# Designing a minibinder for an archaeal ArsR family transcriptional regulator

Target, an ArsR family transcriptional regulator from Archaea: MPKVAREQPLAELTLRKYEKPYDLHGRDLMKKICLSLGLLQPGDSRDVIVDILGVLIASKESLDSVEVERRVKESRKKALVQVHGVAPSNIRRQLKRLRDLYLVEKLGNQYRIAENAKLIDLFEEKIEKFYLKTIIERVKEYLRAIP

Starting binder: MSSLEELFELFLKAAERYARNPSENSLRFAEDAYEEFRYQINSNPELRRRYGDLAREFDRAYRELLRVVRRLAQ

Predicted structure:
Amino acid sequence: MPKVAREQPLAELTLRKYEKPYDLHGRDLMKKICLSLGLLQPGDSRDVIVDILGVLIASKESLDSVEVERRVKESRKKALVQVHGVAPSNIRRQLKRLRDLYLVEKLGNQYRIAENAKLIDLFEEKIEKFYLKTIIERVKEYLRAIP
Amino acid sequence: MSSLEELFELFLKAAERYARNPSENSLRFAEDAYEEFRYQINSNPELRRRYGDLAREFDRAYRELLRVVRRLAQ
């Protein structure tokens, strides 16, 4: 076992199964996506990641963090949610979480949905077939080690 | 198909995407797949023996990816 993996996992992913999305649209749909992917915790009012993801999905161009912040504030005003808590450091922290899951990429100082791909395609290829699979296989290795 | 062979296929796909359309995501994914492969090979002598040819092929492909990265950075 590598020393780096003592008490902390090498990788972690939370997935949640919710109801079918038949009546979900707009921001409500985006929020459920974030909850389903473990990017947002149930009951947590600090949900700026919902607007970050929405802004990046809607954009045809890559955006630097200042422009992401500006559009997030506009999105939150339109949705009648609190605008405070949208600090530059929080924006960058949420962008890193999205990059760690292969959903967002940084091009120089600008961000976009990875490869301009559909999120379903990114999820299937990067998360399901690789990230999640490697976690599952390691858990199986531990279980197989039971005498 | 073994999980080690699947890692190589995922790597090759990502490396090809990077060469055609460079992106942080494609490069990082390819590097992560190679690192996982090397970790498995290095930690299990039986796998190292069984998949030696694959490991040499994967190492060559990774070095070629690094050459592409350096060429594009110039």
């Amino acid at each position: 076992m590598p020393k780096v993996a003592r008490e902390q996992p090498l990788a972690e992913l939370t997935l949640r199964k919710y109801e079918k999305p038949y009546d979900l649209h707009g921001r409500d749909l985006m929020k459920k996506i974030c909850l389903s992917l473990g990017l947002l915790q149930p009951g947590d009012s600090r949900d700026v990641i919902v607007d970050i993801l929405g802004v990046l999905i809607a954009s045809k161009e890559s955006l630097d963090s200042v422009e992401v912040e500006r559009r997030v504030k506009e999105s939150r005003k339109k949705a009648l949610v609190q605008v405070h808590g949208v600090a530059p450091s929080n924006i960058r922290r949420q962008l890193k979480r999205l990059r760690d899951l292969y959903l967002v990429e940084k091009l120089g100082n600008q961000y976009r949905i990875a490869e301009n791909a559909k999120l379903i395609d990114l999820f299937e290829e990067k998360i399901e077939k690789f990230y999640l699979k490697t976690i599952i296989e390691r858990v199986k290795e531990y279980l197989r080690a039971i005498p | 198909m073994s999980s080690l062979e699947e890692l190589f296929e995922l790597f090759l796909k990502a490396a090809e995407r990077y060469a055609r359309n460079p992106s942080e995501n494609s490069l990082r994914f390819a590097e992560d797949a190679y690192e996982e492969f090397r970790y498995q090979i290095n930690s299990n002598p039986e796998l190292r023996r069984r998949y030696g040819d694959l490991a040499r092929e994967f190492d060559r492909a990774y070095r070629e990816l690094l050459r592409v990265v350096r060429r594009l950075a110039q």

All structures and binding effects described here are computed predictions, not experimental measurements.

## The starts of helices 1 and 2

Trial 1 makes the change S3R, and predicted affinity increases greatly. Binder S3, early in helix 1, has no lasting contact with the target. Arginine hydrogen bonds to target T134 and the backbone of target K129, and lies against target K133. These gains apparently outweigh the nearby positive charge of K133. This design becomes the current lead.

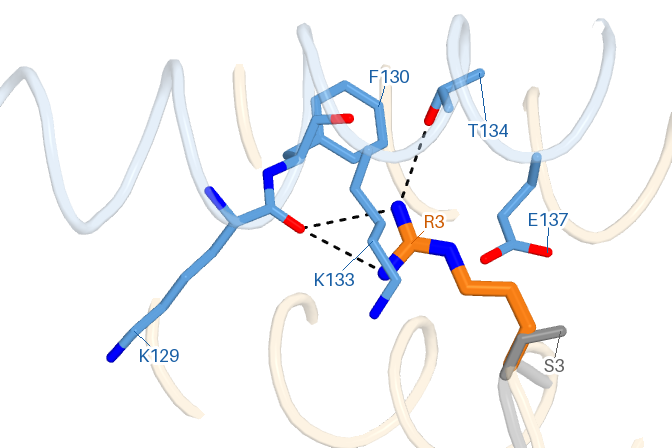
S3R beside target K129, K133 and T134, with the old side chain gray, the new one orange and target residues blue. Here and below, any dashes link polar atoms that lie close in one sampled model; the discussion ignores those that don't recur across predictions.

In trial 2, N25S on helix 2 is predicted to bind better and is carried forward. Like asparagine, serine sits against target E105, A114 and E115 and hydrogen bonds to target K126. It trades a hydrogen bond to the backbone of target Y102 for one to target E115. The smaller polar residue may fit this site more comfortably, although binder K13 and E36 lose their salt bridges.

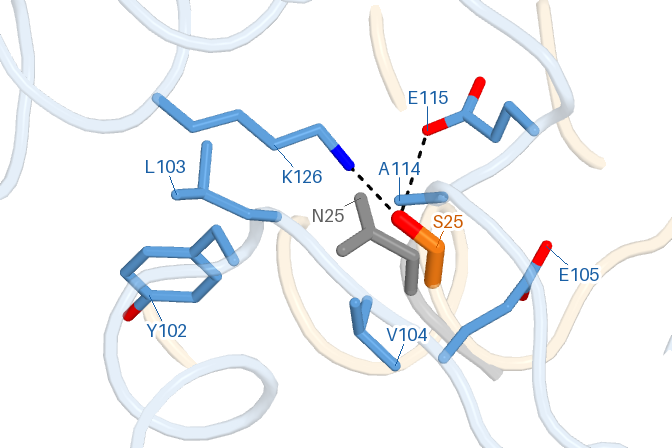
N25S among target Y102, E105, A114, E115 and K126.

## Helix 2 and the loop before it

Trial 3, R28Q+D32R, is strongly disfavored by the calculation. Binder R28 hydrogen bonds to the backbone of target R99 and rests on target Y102, and the shorter glutamine does neither. At binder position 32, arginine keeps the aspartate's hydrogen bond to target Y102 and its packing with target F130, but reverses the charge. Binder S25 also loses packing with target A114 and E115. This trial cannot separate the effects of the two changes.

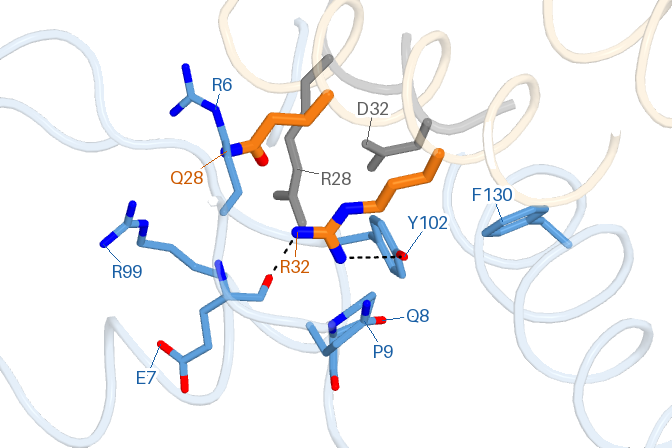
R28Q+D32R with target residues including R99, Y102 and F130.

R28M alone, in trial 4, is expected to give a weaker binder. Methionine cannot donate the arginine's hydrogen bond to the backbone of target R99, and despite being hydrophobic it does not take over the packing against target Y102. Losing these contacts is a plausible cause.

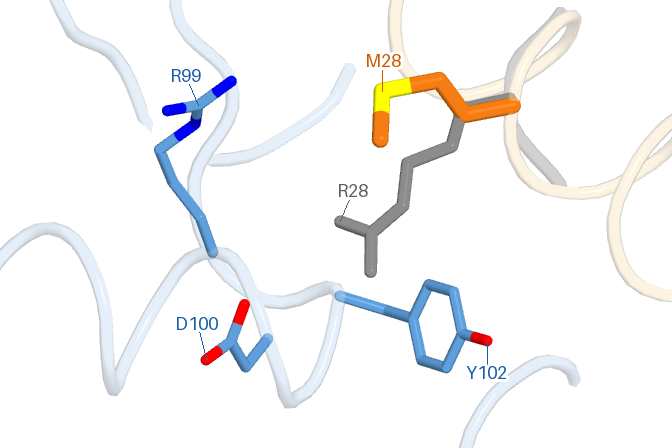
R28M near target R99, D100 and Y102.

With S23Y+S25Q in trial 5, predicted affinity decreases sharply. Binder S23, in the loop, only grazes target E105, R112 and E115, whereas binder S25 is closely engaged. Both replacements add bulk, so crowding is possible, but the binder cannot be placed reliably on the target and there are no new contacts to interpret.

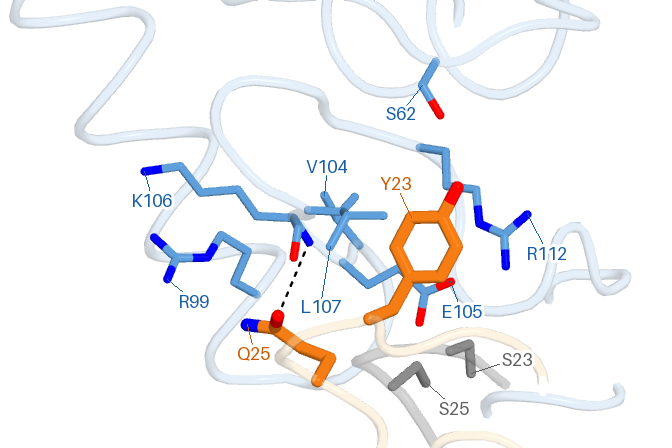
S23Y+S25Q with target residues including E105, K106 and R112.

Trial 6 tests S25R, which is predicted to bind much worse. Arginine might seem a good partner for the acidic target residues E105 and E115, yet the binder's position is again uncertain. A reasonable inference is that the space serine occupies beside target A114 cannot take so long a side chain.

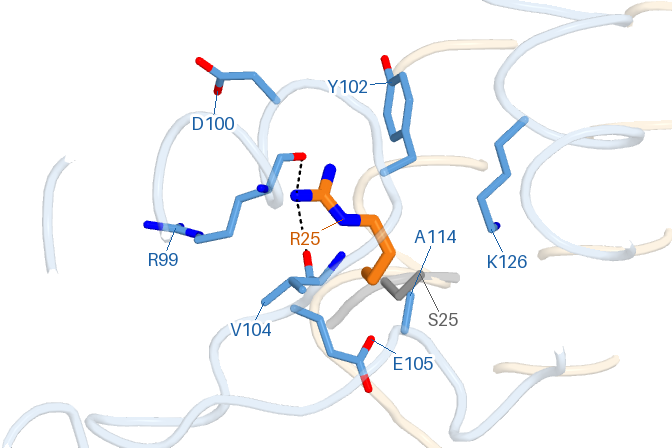
S25R with target Y102, E105, A114 and K126.

The calculation disfavors S26D in trial 7. Binder S26 makes only glancing contact with target E115 and K126. Aspartate forms a salt bridge with that lysine but also brings its negative charge close to the glutamate. Repulsion, together with the cost of stripping water from a charged group, may exceed what the bridge provides.

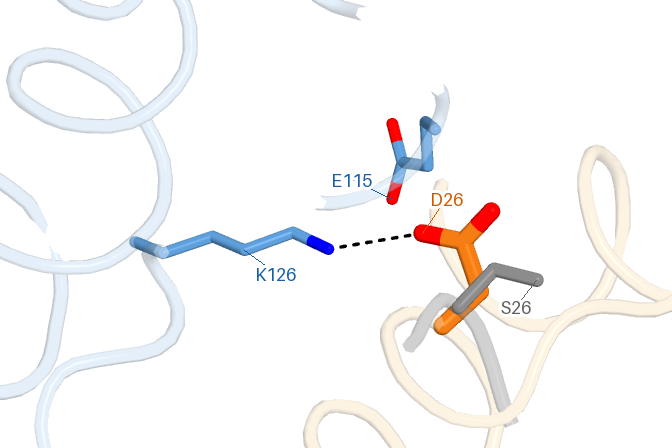
S26D near target E115 and K126.

Trial 8 combines S25I+S26H and is expected to yield a far weaker binder. Isoleucine packs against target Y102, E105 and A114, and histidine settles against target E115. However, the serine's hydrogen bonds from position 25 to target E105, E115 and K126 all disappear. Packing may be a poor substitute for hydrogen bonding among these charged residues, though neither change is tested alone.

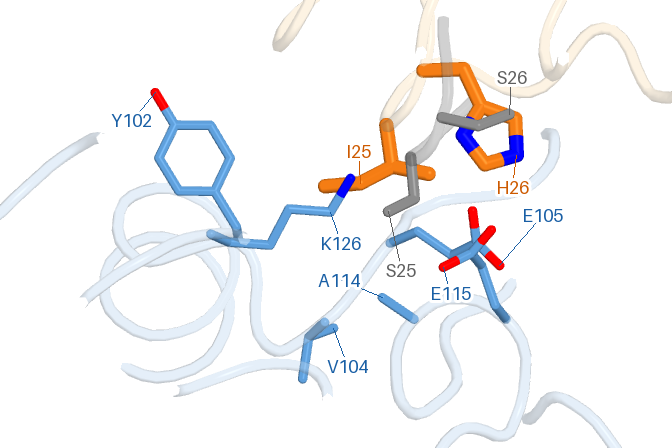
S25I+S26H among target Y102, E105, A114, E115 and K126.

## Both helices around target F130

In trial 9, A33E causes a large decrease in predicted affinity. Binder A33, on helix 2, just brushes target F130. Glutamate makes fuller contact with the ring, while binder L10 loses its own contact there. Pressing a carboxylate against a hydrophobic surface with no compensating salt bridge is probably costly.

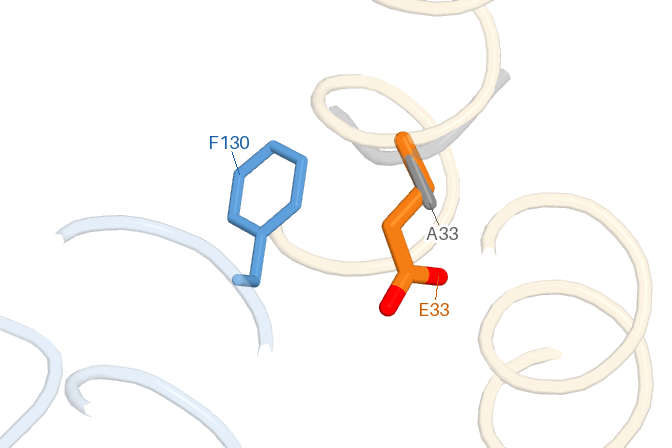
A33E beside target F130.

L10F, in trial 10, is predicted to bind far worse. Binder L10, on helix 1, lies against target K129 and F130, and phenylalanine retains only the K129 contact. On helix 2, binder S25 loses its packing with target A114, as does binder F29 with target Y102. The larger, rigid ring may disturb how both helices sit.

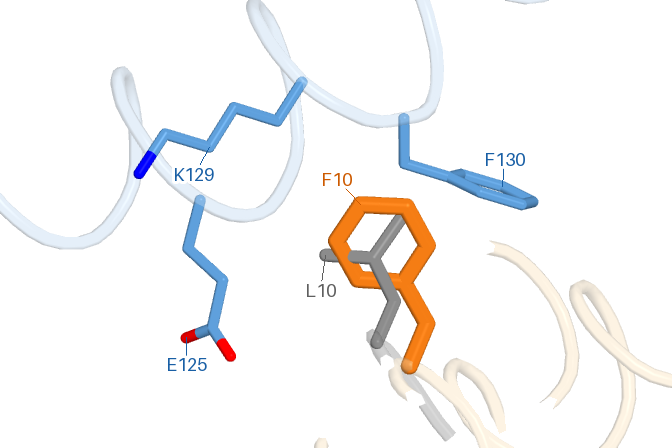
L10F next to target E125, K129 and F130.

Trial 11, K13R+A33V, is favored by the calculation. Binder K13 sits near the like charge of target K129 and, in the current lead, has no salt bridge to the target. Arginine remains near K129 but pairs with target E125. At binder position 33, valine turns the alanine's light touch on target F130 into nonpolar packing, without the charge that glutamate brings. Either change or both could account for the gain, and both join S3R and N25S in the current lead.

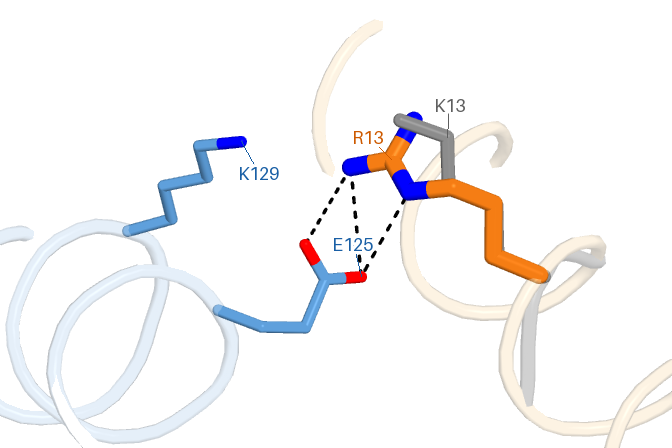
K13R with target E125 and K129.

Predicted affinity is essentially unchanged by R38K in trial 12. Neither arginine nor lysine at this helix 2 position holds a contact with the target, and the positive charge is preserved, so little effect is unsurprising. The current lead keeps R38.

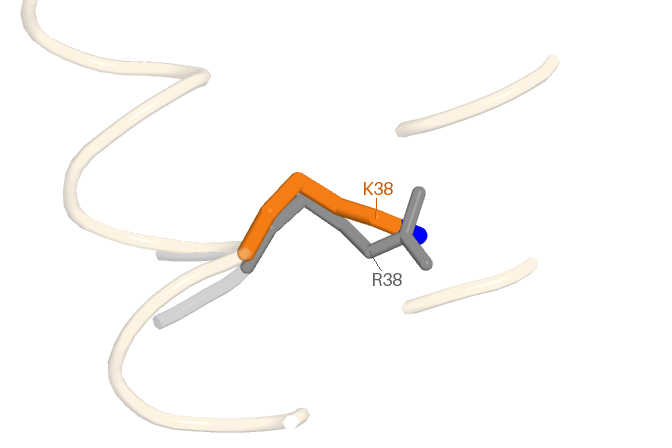
R38K, with no target residue near enough to be drawn.

## The middle of helix 1

Trial 13 introduces L10R, and the design is expected to be a much weaker binder. In the current lead, L10 nestles against target E125, K129 and F130. Arginine gains a salt bridge to target E125 and a hydrogen bond to the backbone of target K129, but gives up target F130. Binder R17 meanwhile loses its own bridge to E125. The new arginine seems to compete for an acid that is already paired, while sacrificing hydrophobic contact.

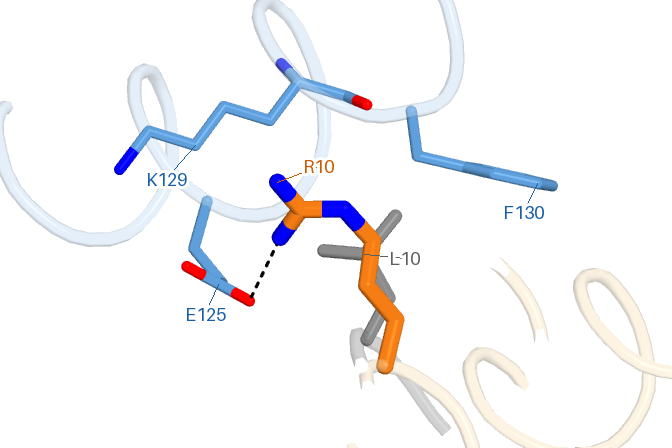
L10R beside target E125, K129 and F130.

With L10G in trial 14, predicted affinity decreases. Glycine has no side chain to replace the leucine's packing and only skims target E125, and binder R17 again loses its salt bridge to that residue. The penalty is smaller than for phenylalanine or arginine, suggesting that a gap here is easier to tolerate than an ill-fitting large group.

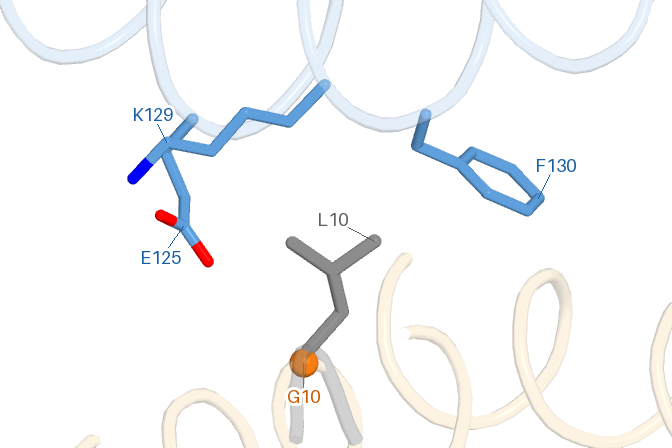
L10G near target E125, K129 and F130.

The calculation heavily disfavors L10F+R17Q in trial 15. This time phenylalanine touches both target K129 and F130, but lacks the leucine's contact with target E125. Binder R17 forms salt bridges with target E115 and E125, whereas neutral glutamine scarcely reaches E115. Those lost bridges may matter, but L10F alone carries a large penalty in trial 10, so the share due to R17Q is unknown.

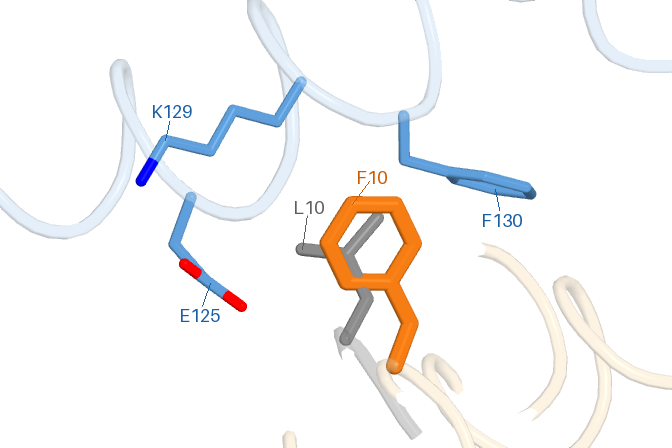
L10F with target E125, K129 and F130.

## Helix 2 at the edges of the interface

In trial 16, R28Q+S43T is predicted to bind about as well as the current lead and is not adopted. Glutamine again forfeits the hydrogen bond to the backbone of target R99. Binder S43 has no stable target contact, while threonine faintly touches target A5, and binder Y39 gains packing with target Q8.

These additions may offset the loss. Alternatively, binder R28 may matter less than in trials 3 and 4, since it no longer rests on target Y102 in the current lead. The result casts suspicion on D32R in trial 3, without isolating it.

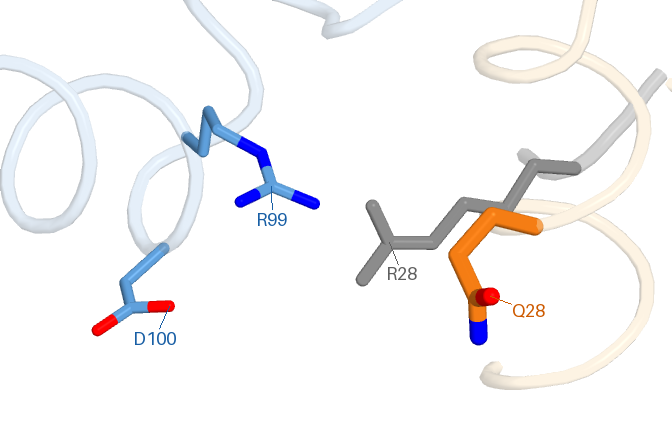
R28Q near target R99 and D100.

## The interface as a whole

The best design is the one from trial 11. It carries S3R+K13R+N25S+A33V and is predicted to bind far better than the starting binder, with a confidently modelled interface.

Final binder: MSRLEELFELFLRAAERYARNPSESSLRFAEDVYEEFRYQINSNPELRRRYGDLAREFDRAYRELLRVVRRLAQ

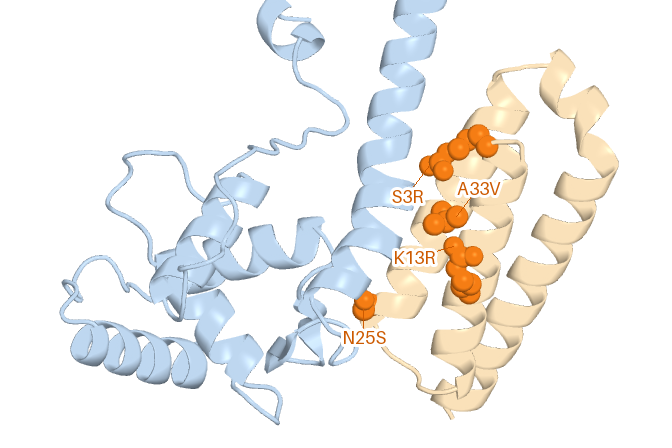
The final complex, with the target pale blue, the binder pale orange and side chains that differ from the start shown as orange spheres.

The predictions favor a binder that surrounds target F130 with well-fitted nonpolar side chains, here L7, L10, F29 and V33. Leucine is preferred at position 10 over phenylalanine, arginine or glycine. Position 33 accommodates a small hydrophobic residue, while glutamate there is strongly disfavored. Binder D32 and E36 border this patch and also contact target Y102 and T134, respectively.

Along helix 1, the predictions favor long, charged side chains that reach polar partners. Arginine at position 3 gives the clearest single gain, with hydrogen bonds to target T134 and the K129 backbone. Binder R13 and R17 pair with target E125, R17 also with target E115, and binder E6 with target K133, although their individual contributions are untested.

At the start of helix 2, the favored design has a small hydrogen-bonding serine at position 25, facing target E105, E115 and K126. Bulky residues there and aspartate at position 26 are best avoided. Arginine remains the safer choice at binder position 28, while position 38, which makes no steady target contact, accepts lysine with little predicted effect.